Q: The target is the Activator of Hsp90 ATPase homologue 1/2-like C-terminal domain-containing protein from Actinomycetes.

Target sequence: MHALSVERTIDAAPEAVFDAFIALYDSDRPDWVVDSSLDLRVGGRWSVAFQVPDGPAFREERTITALDRPHLLEYAVTAVYGGVPTFDTTVQVTIDGGRVRLAQQGFPAPETRDVFAGAWPDVLAELDRRVSGRPS

Starting minibinder: DLKKRLKKLIKESRKALKRLKKKGNISPDDLNILYFVLFLLLVGLQNFENSDDDDDDDDDVVEEVEDLIDEFEDFIERFEN

The two are predicted to dock like this:
């Protein structure tokens, strides 16, 4: 079982950062995120569908396990490809002042963990761009 | 059935990579897409190799997936830093 942690300082209100993270996959999502169904409460489900242009489709089936807006969002996520669950992880986002930290654990292999570790900093940079109005 | 799913993933992933290479300018969303497809390839390969039903014909599919993983990693490296 393998884990990652990444962080970024974002000079914006924690409420704005929290809400932008949700919006990134829900109300203000990029075009390749083709569907989102969100019940934002502990025990709530968050189903997100992805369609890579000219490429594979997949889903994340998430269950919210902790919620303390604007400081904490935690969810379990199952990645689903071809209708078959592939693996399960847990994501925890914490916001303390301007410090945004994302942890994820449960990766089946270090290579899979490393892919997400490469991806998350760009997601945090996009989050920063959305809430601060500054180019990254 | 695992072999068929892996072949489909290879086909879809190769098409996506070809599209992104032609695009010239990779957005943050495009880079996220590259990472997600790469993880699908890695998991698909691992699940296929852990199957007890492997035979000699499976070596071609494994080699193709491994080559494609390398292609994705090489392309992604251009945009890291």
């Amino acid at each position: 079982m393998h884990a990652l942690s990444v962080e970024r300082t974002i000079d914006a209100a924690p409420e704005a950062v929290f809400d932008a993270f949700i919006a990134l996959y829900d109300s203000d999502r990029p075009d390749w995120v083709v569907d989102s169904s969100l019940d934002l409460r502990v025990g709530g489900r968050w189903s997100v569908a992805f369609q890579v242009p000219d490429g594979p489709a997949f889903r994340e089936e998430r269950t919210i396990t902790a919620l303390d807006r604007p400081h904490l969002l935690e969810y379990a996520v199952t990645a689903v490809y071809g209708g078959v669950p592939t693996f399960d992880t847990t994501v925890q986002v914490t916001i303390d002042g301007g410090r945004v930290r994302l942890a994820q654990q449960g990766f089946p292999a270090p290579e899979t963990r490393d892919v997400f570790a490469g991806a998350w900093p760009d997601v945090l940079a996009e989050l920063d761009r959305r809430v601060s109005g500054r180019p990254s | 059935d695992l072999k068929k799913r892996l072949k489909k993933l290879i086909k879809e992933s190769r098409k996506a990579l070809k599209r992104l290479k032609k695009k010239g300018n990779i957005s943050p969303d495009d880079l996220n897409i590259l990472y997600f497809v790469l993880f699908l390839l890695l998991v698909g390969l691992q699940n296929f190799e852990n199957s007890d039903d492997d035979d000699d014909d499976d070596d071609d599919v494994v080699e193709e997936v491994e080559d494609l993983i390398d292609e994705f990693e090489d392309f992604i490296e251009r945009f890291e830093n």

All structures and binding changes here are computational predictions, not experimental observations.

The first trial is L31->A + F36->D, in the binder's second helix. L31 grazes target D122, while F36 rests against target W32, F58 and F116. What happens?

A: Computed binding drops sharply, and the binder has no reliable placement. A charged aspartate among aromatic rings is probably costly, though the two substitutions are not separated. The starting design remains the template, the best design so far.

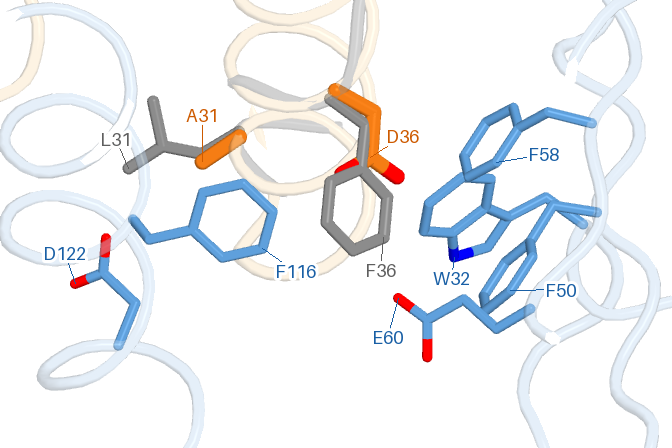
L31->A + F36->D laid onto the earlier pose near target W32, F58, F116 and D122, with old side chains gray, new ones orange and target residues blue. Throughout, dashed lines are the polar contacts of just the one model drawn; the text follows the consensus of the predictions, so the two can differ.

Q: Binder L40, also in helix 2, sits against target P56, F58 and Y81. What does L40->A do?

A: The modelled interaction gets much weaker, with no dependable pose. Alanine is likely too short to fill the space between these three rings.

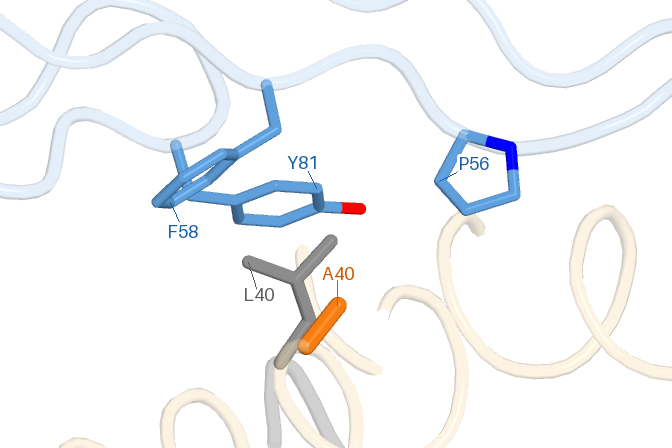
L40->A with target P56, F58 and Y81.

Q: What about L9->F + V37->W? L9, in helix 1, touches target P56 and Y81, and V37, in helix 2, touches target V52 and P56.

A: This ranks far lower, and its position on the target is uncertain. Two larger rings may crowd P56, but either could be responsible.

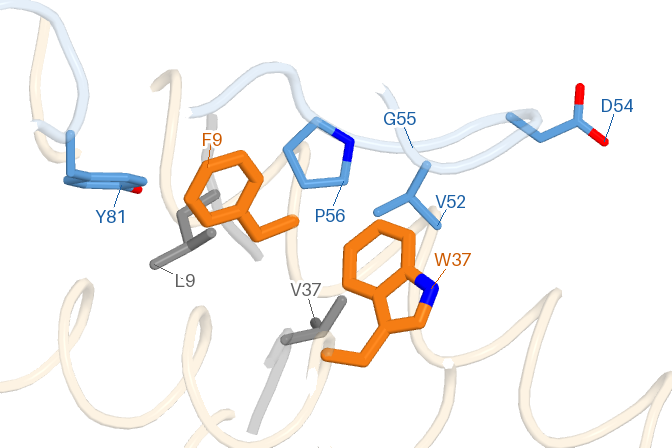
L9->F + V37->W with target V52, P56 and Y81.

Q: S13->D + A16->R changes helix 1. S13 brushes target P56, and the backbone of A16 hydrogen-bonds to that of target D54. How does it fare?

A: The pair is predicted to weaken binding greatly, leaving no trustworthy pose. Larger, charged side chains may not fit where the helix runs so close to the target's loop.

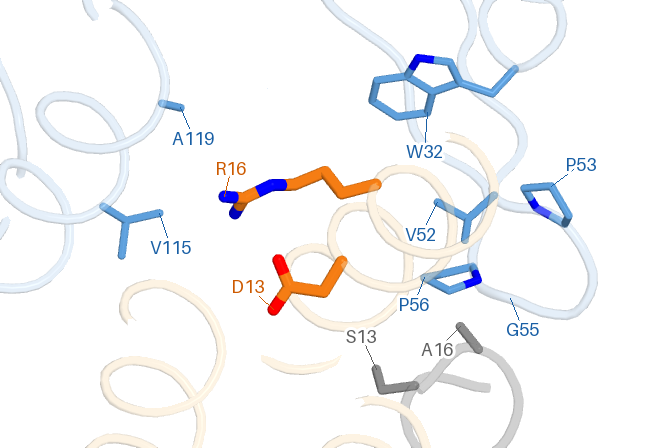
S13->D + A16->R laid onto the earlier pose near target P53, G55 and P56.

Q: Next is L9->Y + D29->L. Binder L9 meets target P56 and Y81, while D29, early in helix 2, touches target P30.

A: Computed binding again falls a long way, and the model cannot settle on a placement. Both variants with a ring at position 9 have fared badly, which suggests limited room, but each has a second substitution.

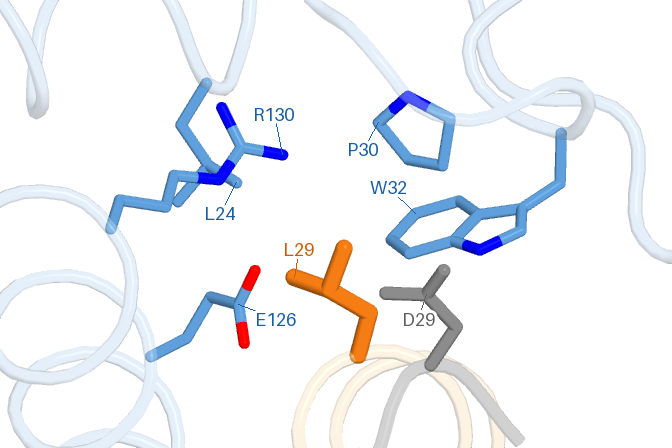
D29->L with target P30 and W32.

Q: Does L40->S change things, at the binder leucine that contacts target P56, F58 and Y81?

A: It ranks far below the template, with no credible pose. Serine and alanine each give a large loss alone, so leucine's nonpolar bulk appears essential here.

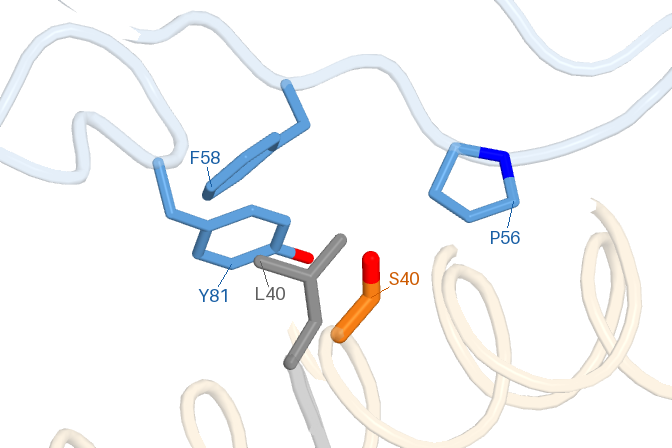
L40->S with target P56, F58 and Y81.

Q: And A16->N + R19->Y? Binder A16 has its backbone bond to target D54. R19, a turn along helix 1, lies against target P53 and forms a salt bridge with D54.

A: The modelled interaction is much weaker and the pose unresolved. Asparagine may crowd the loop, or the missing salt bridge may matter; this pair cannot distinguish them.

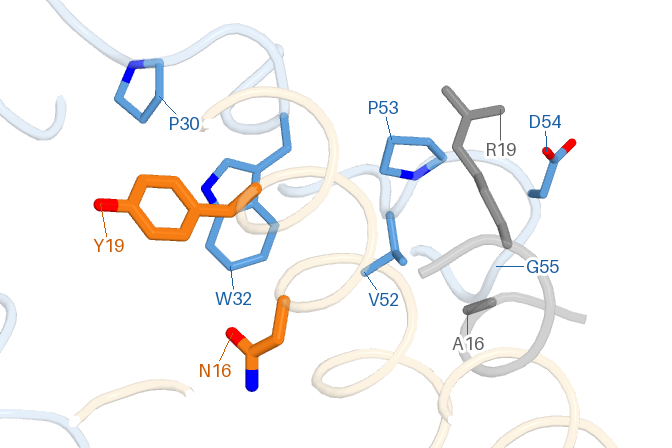
A16->N + R19->Y laid onto the earlier pose near target P53 and D54.

Q: I33->V + N47->H alters helix 2. I33 touches target W32 and V52, and N47 has no consistent contact. What is the result?

A: Computed binding goes up, and this becomes the template. V33 keeps both contacts with a smaller side chain, while H47 lightly reaches target P85 and T86. Easier packing or the added reach could explain the gain.

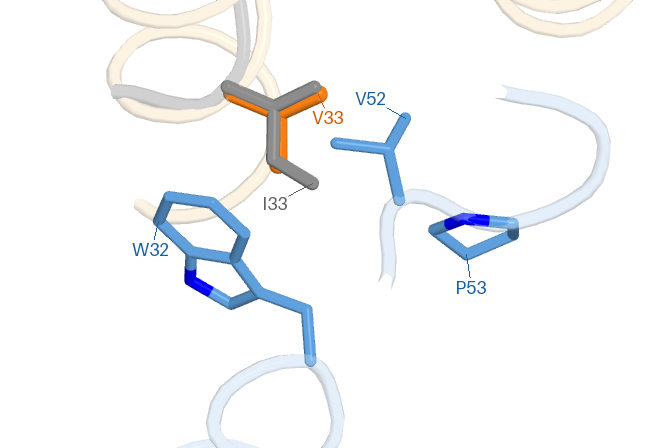
I33->V with target W32, V52 and P53.

Q: What does F36->A do, at the binder ring that lies against target W32, F58 and F116?

A: It is predicted to strengthen binding greatly and is carried forward. A36 still touches W32 and F58, but not F116. Binder R19 trades a hydrogen bond to the backbone of target P53 for a salt bridge with D54, and binder N32 loses its packing against target W32. Phenylalanine may have been too bulky to let the helix settle. Alanine also avoids the charge that aspartate brought to this nonpolar patch.

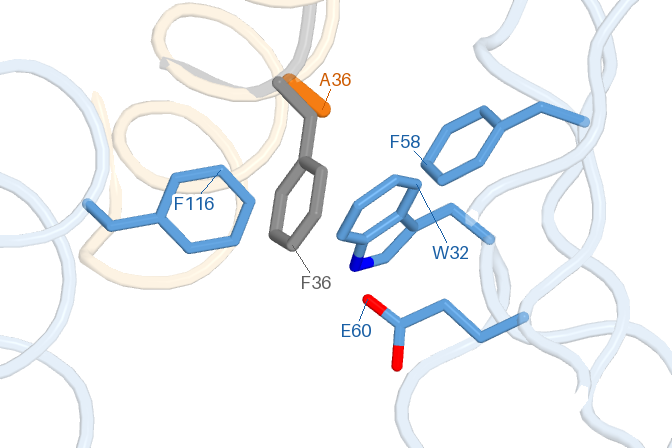
F36->A with target W32, F58 and F116.

Q: Now N32->Q + F79->N. Binder N32, in helix 2, only skims target W32, A119, D122 and V123. Binder F79, in helix 3, makes no lasting contact.

A: The pair ranks higher and becomes the template. Q32 hydrogen-bonds to the backbone of target A119, while N79 still has no steady partner. Glutamine's extra length plausibly helps, although a contribution from N79 cannot be excluded.

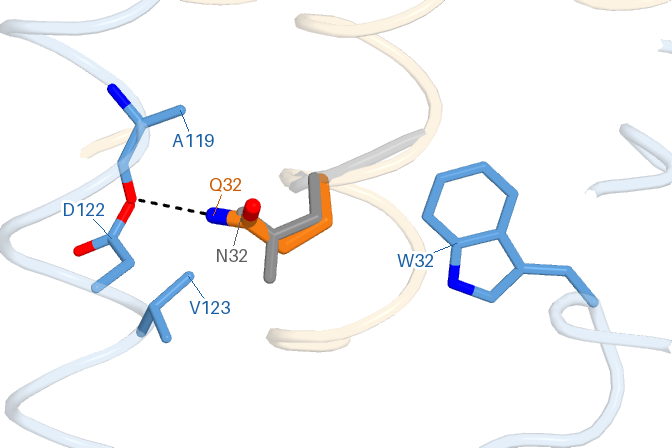
N32->Q with target W32, A119, D122 and V123.

Q: Binder V33 contacts target W32 and V52. How does V33->Q compare?

A: It ranks about level, so the template stays. Q33 keeps both contacts. Binder R19 gains a hydrogen bond to the backbone of target P53, D29 gains one to target W32, and F39 reaches target T112, all without net benefit. Position 33 seems able to accommodate a polar tip.

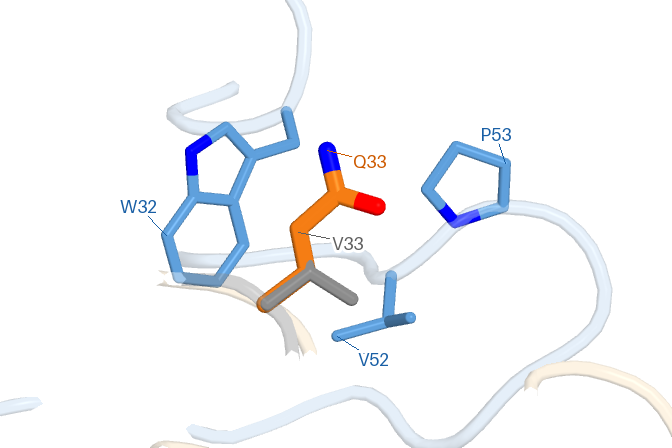
V33->Q with target W32, V52 and P53.

Q: What about K15->R, where the helix 1 lysine leans on target D54?

A: Computed binding is essentially unchanged. R15 touches D54 too, though binder A16 loses its backbone bond to that residue. Either long, positive side chain appears to suit this acidic neighbor, and lysine is retained.

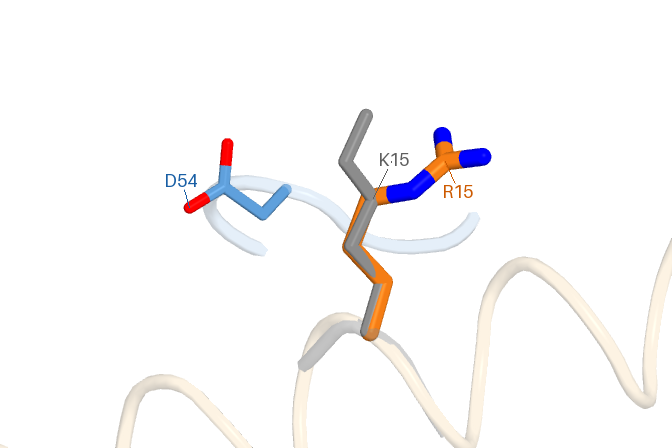
K15->R with target D54.

Q: L9->F now comes alone, replacing the binder leucine against target P56 and Y81.

A: The modelled interaction gets weaker, so leucine stays. F9 keeps both partners, but binder A16 loses its bond to target D54, L40 loses target P56, and V43 loses target F87. The ring probably nudges both helices out of place, consistent with the earlier aromatic variants here.

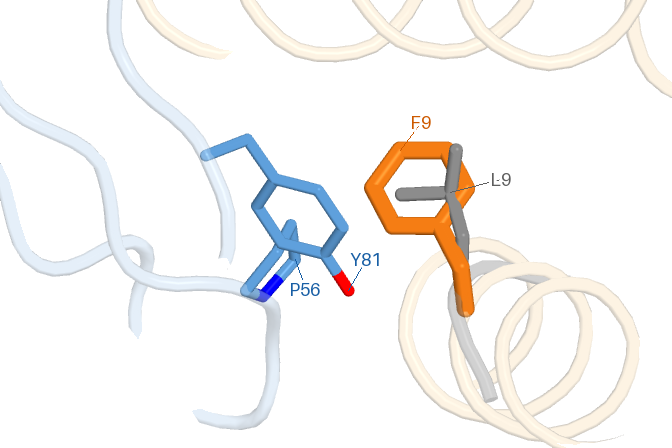
L9->F with target P56 and Y81.

Q: Binder E12, in helix 1, lies along target G55 and P56 and hydrogen-bonds to Y81. What comes of E12->Q?

A: Predicted binding holds about steady, and the template is kept. Q12 preserves the packing, but the Y81 bond and the backbone bond from binder A16 to target D54 both disappear. Neither seems decisive.

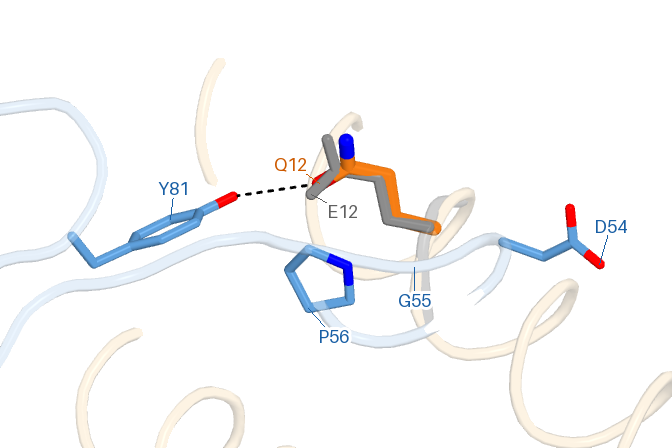
E12->Q with target G55, P56 and Y81.

Q: And R5->V, near the start of helix 1, where arginine touches target V84?

A: The ranking hardly moves, and arginine remains. V5 contacts target Y81 instead, apparently exchanging one peripheral contact for another of similar worth.

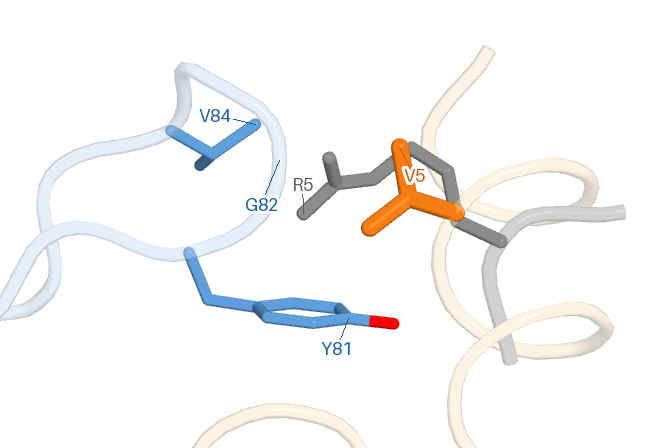
R5->V with target Y81, G82 and V84.

Q: Consider R19->I + A36->L. Binder R19 rests on target P53 and D54, and A36 on target W32 and F58.

A: Computed binding goes down steeply, and the pair is dropped. I19 keeps only D54, while L36 adds target F50. Binder K15 gains a salt bridge to target D54, Q32 meets target W32, and R5 shifts from target V84 to Y81, but E12 and A16 lose their hydrogen bonds. Renewed crowding at position 36 would fit the earlier gain from alanine, though I19 may share the cost.

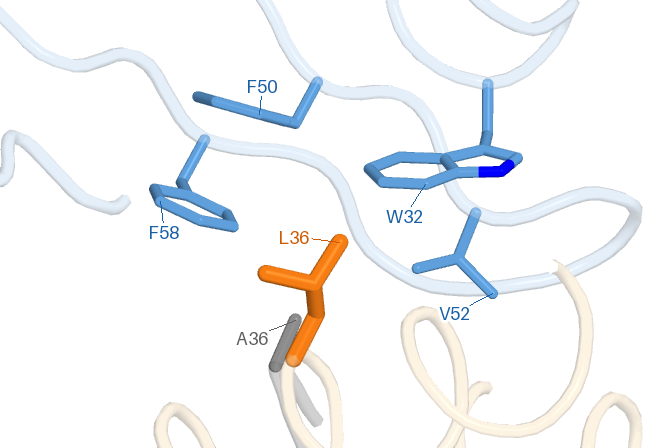
A36->L with target W32, F50 and F58.

Q: What of V33->Q + F39->M? Binder V33 touches target W32 and V52. F39, midway along helix 2, nestles against target A79, T86, F87 and F116.

A: There is no appreciable change in the modelled interaction, so the template stands. Q33 keeps its partners, and binder R19 again bonds to the backbone of target P53. M39 holds F87 and F116, exchanging A79 and T86 for F58. Since V33->Q alone is neutral, flexible, nonpolar methionine appears an adequate replacement for the ring.

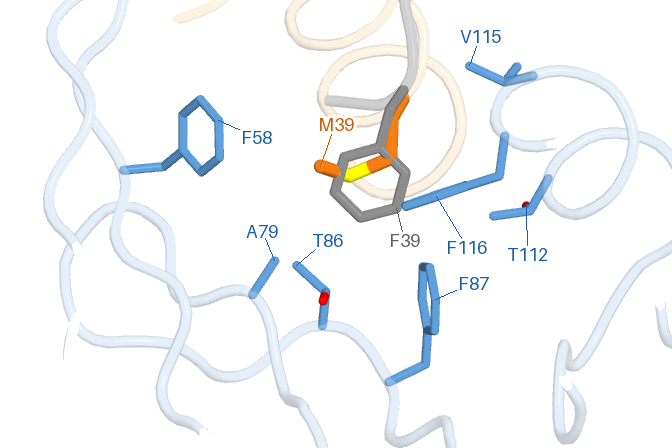
F39->M with target F58, A79, T86, F87 and F116.

Q: How does R19->Y fare by itself, at the binder arginine beside target P53 and D54?

A: It ranks about the same and is not adopted. Y19 keeps both contacts, binder V33 picks up target P53, and A16 loses its backbone bond to target D54. Positive charge seems dispensable here. That points toward A16->N in the earlier pair, although the template has changed since.

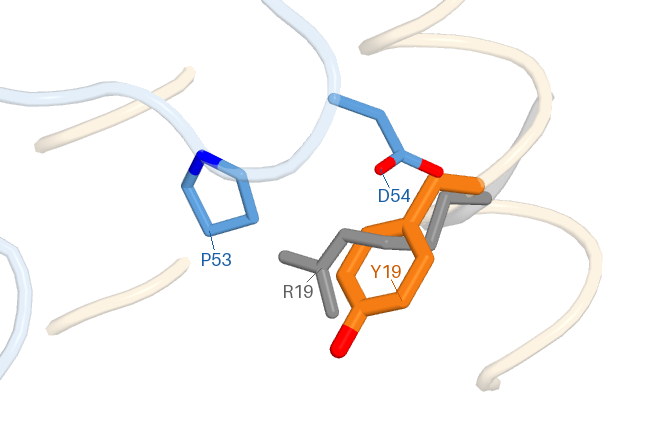
R19->Y with target P53 and D54.

Q: Which design is best overall?

A: The one carrying N32->Q + I33->V + F36->A + N47->H + F79->N. It ranks far above the start, and its interface is predicted with confidence.

Final sequence: DLKKRLKKLIKESRKALKRLKKKGNISPDDLQVLYAVLFLLLVGLQHFENSDDDDDDDDDVVEEVEDLIDEFEDFIERNEN

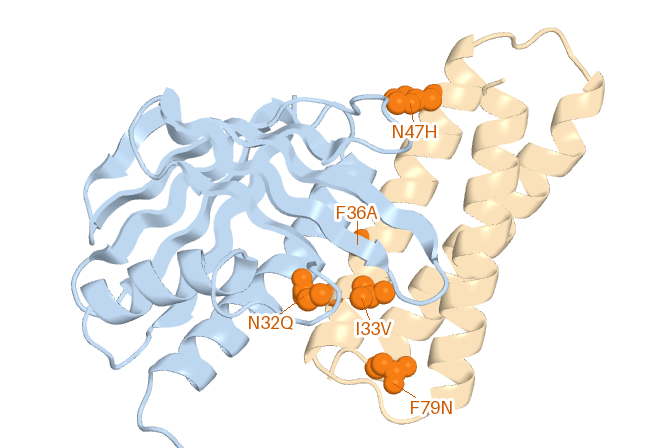
The final complex, with the target pale blue, the binder pale orange and side chains that differ from the start as orange spheres.

Q: What does this target want from a binder?

A: The predictions favor a nonpolar face on helix 2, with side chains sized to fit. Binder L40 needs its bulk against target P56, F58 and Y81, while position 36 does best with alanine against target W32 and F58. Position 39 accepts phenylalanine or methionine beside target F87 and F116. Binder Y35, V37, L38, L42 and V43 complete this face, though none is varied alone. Q32 and H47 offer polar contacts at its ends, each arriving in a favorable pair.

On helix 1, the predictions favor leucine at 9 and, less certainly, small residues at 13 and 16 beside the target's D54 to P56 stretch. Binder positions 5, 12, 15, 19 and 33 tolerate the alternatives tried singly. They argue against shrinking L40, placing a ring at 9, or putting bulk, and probably charge, at 36.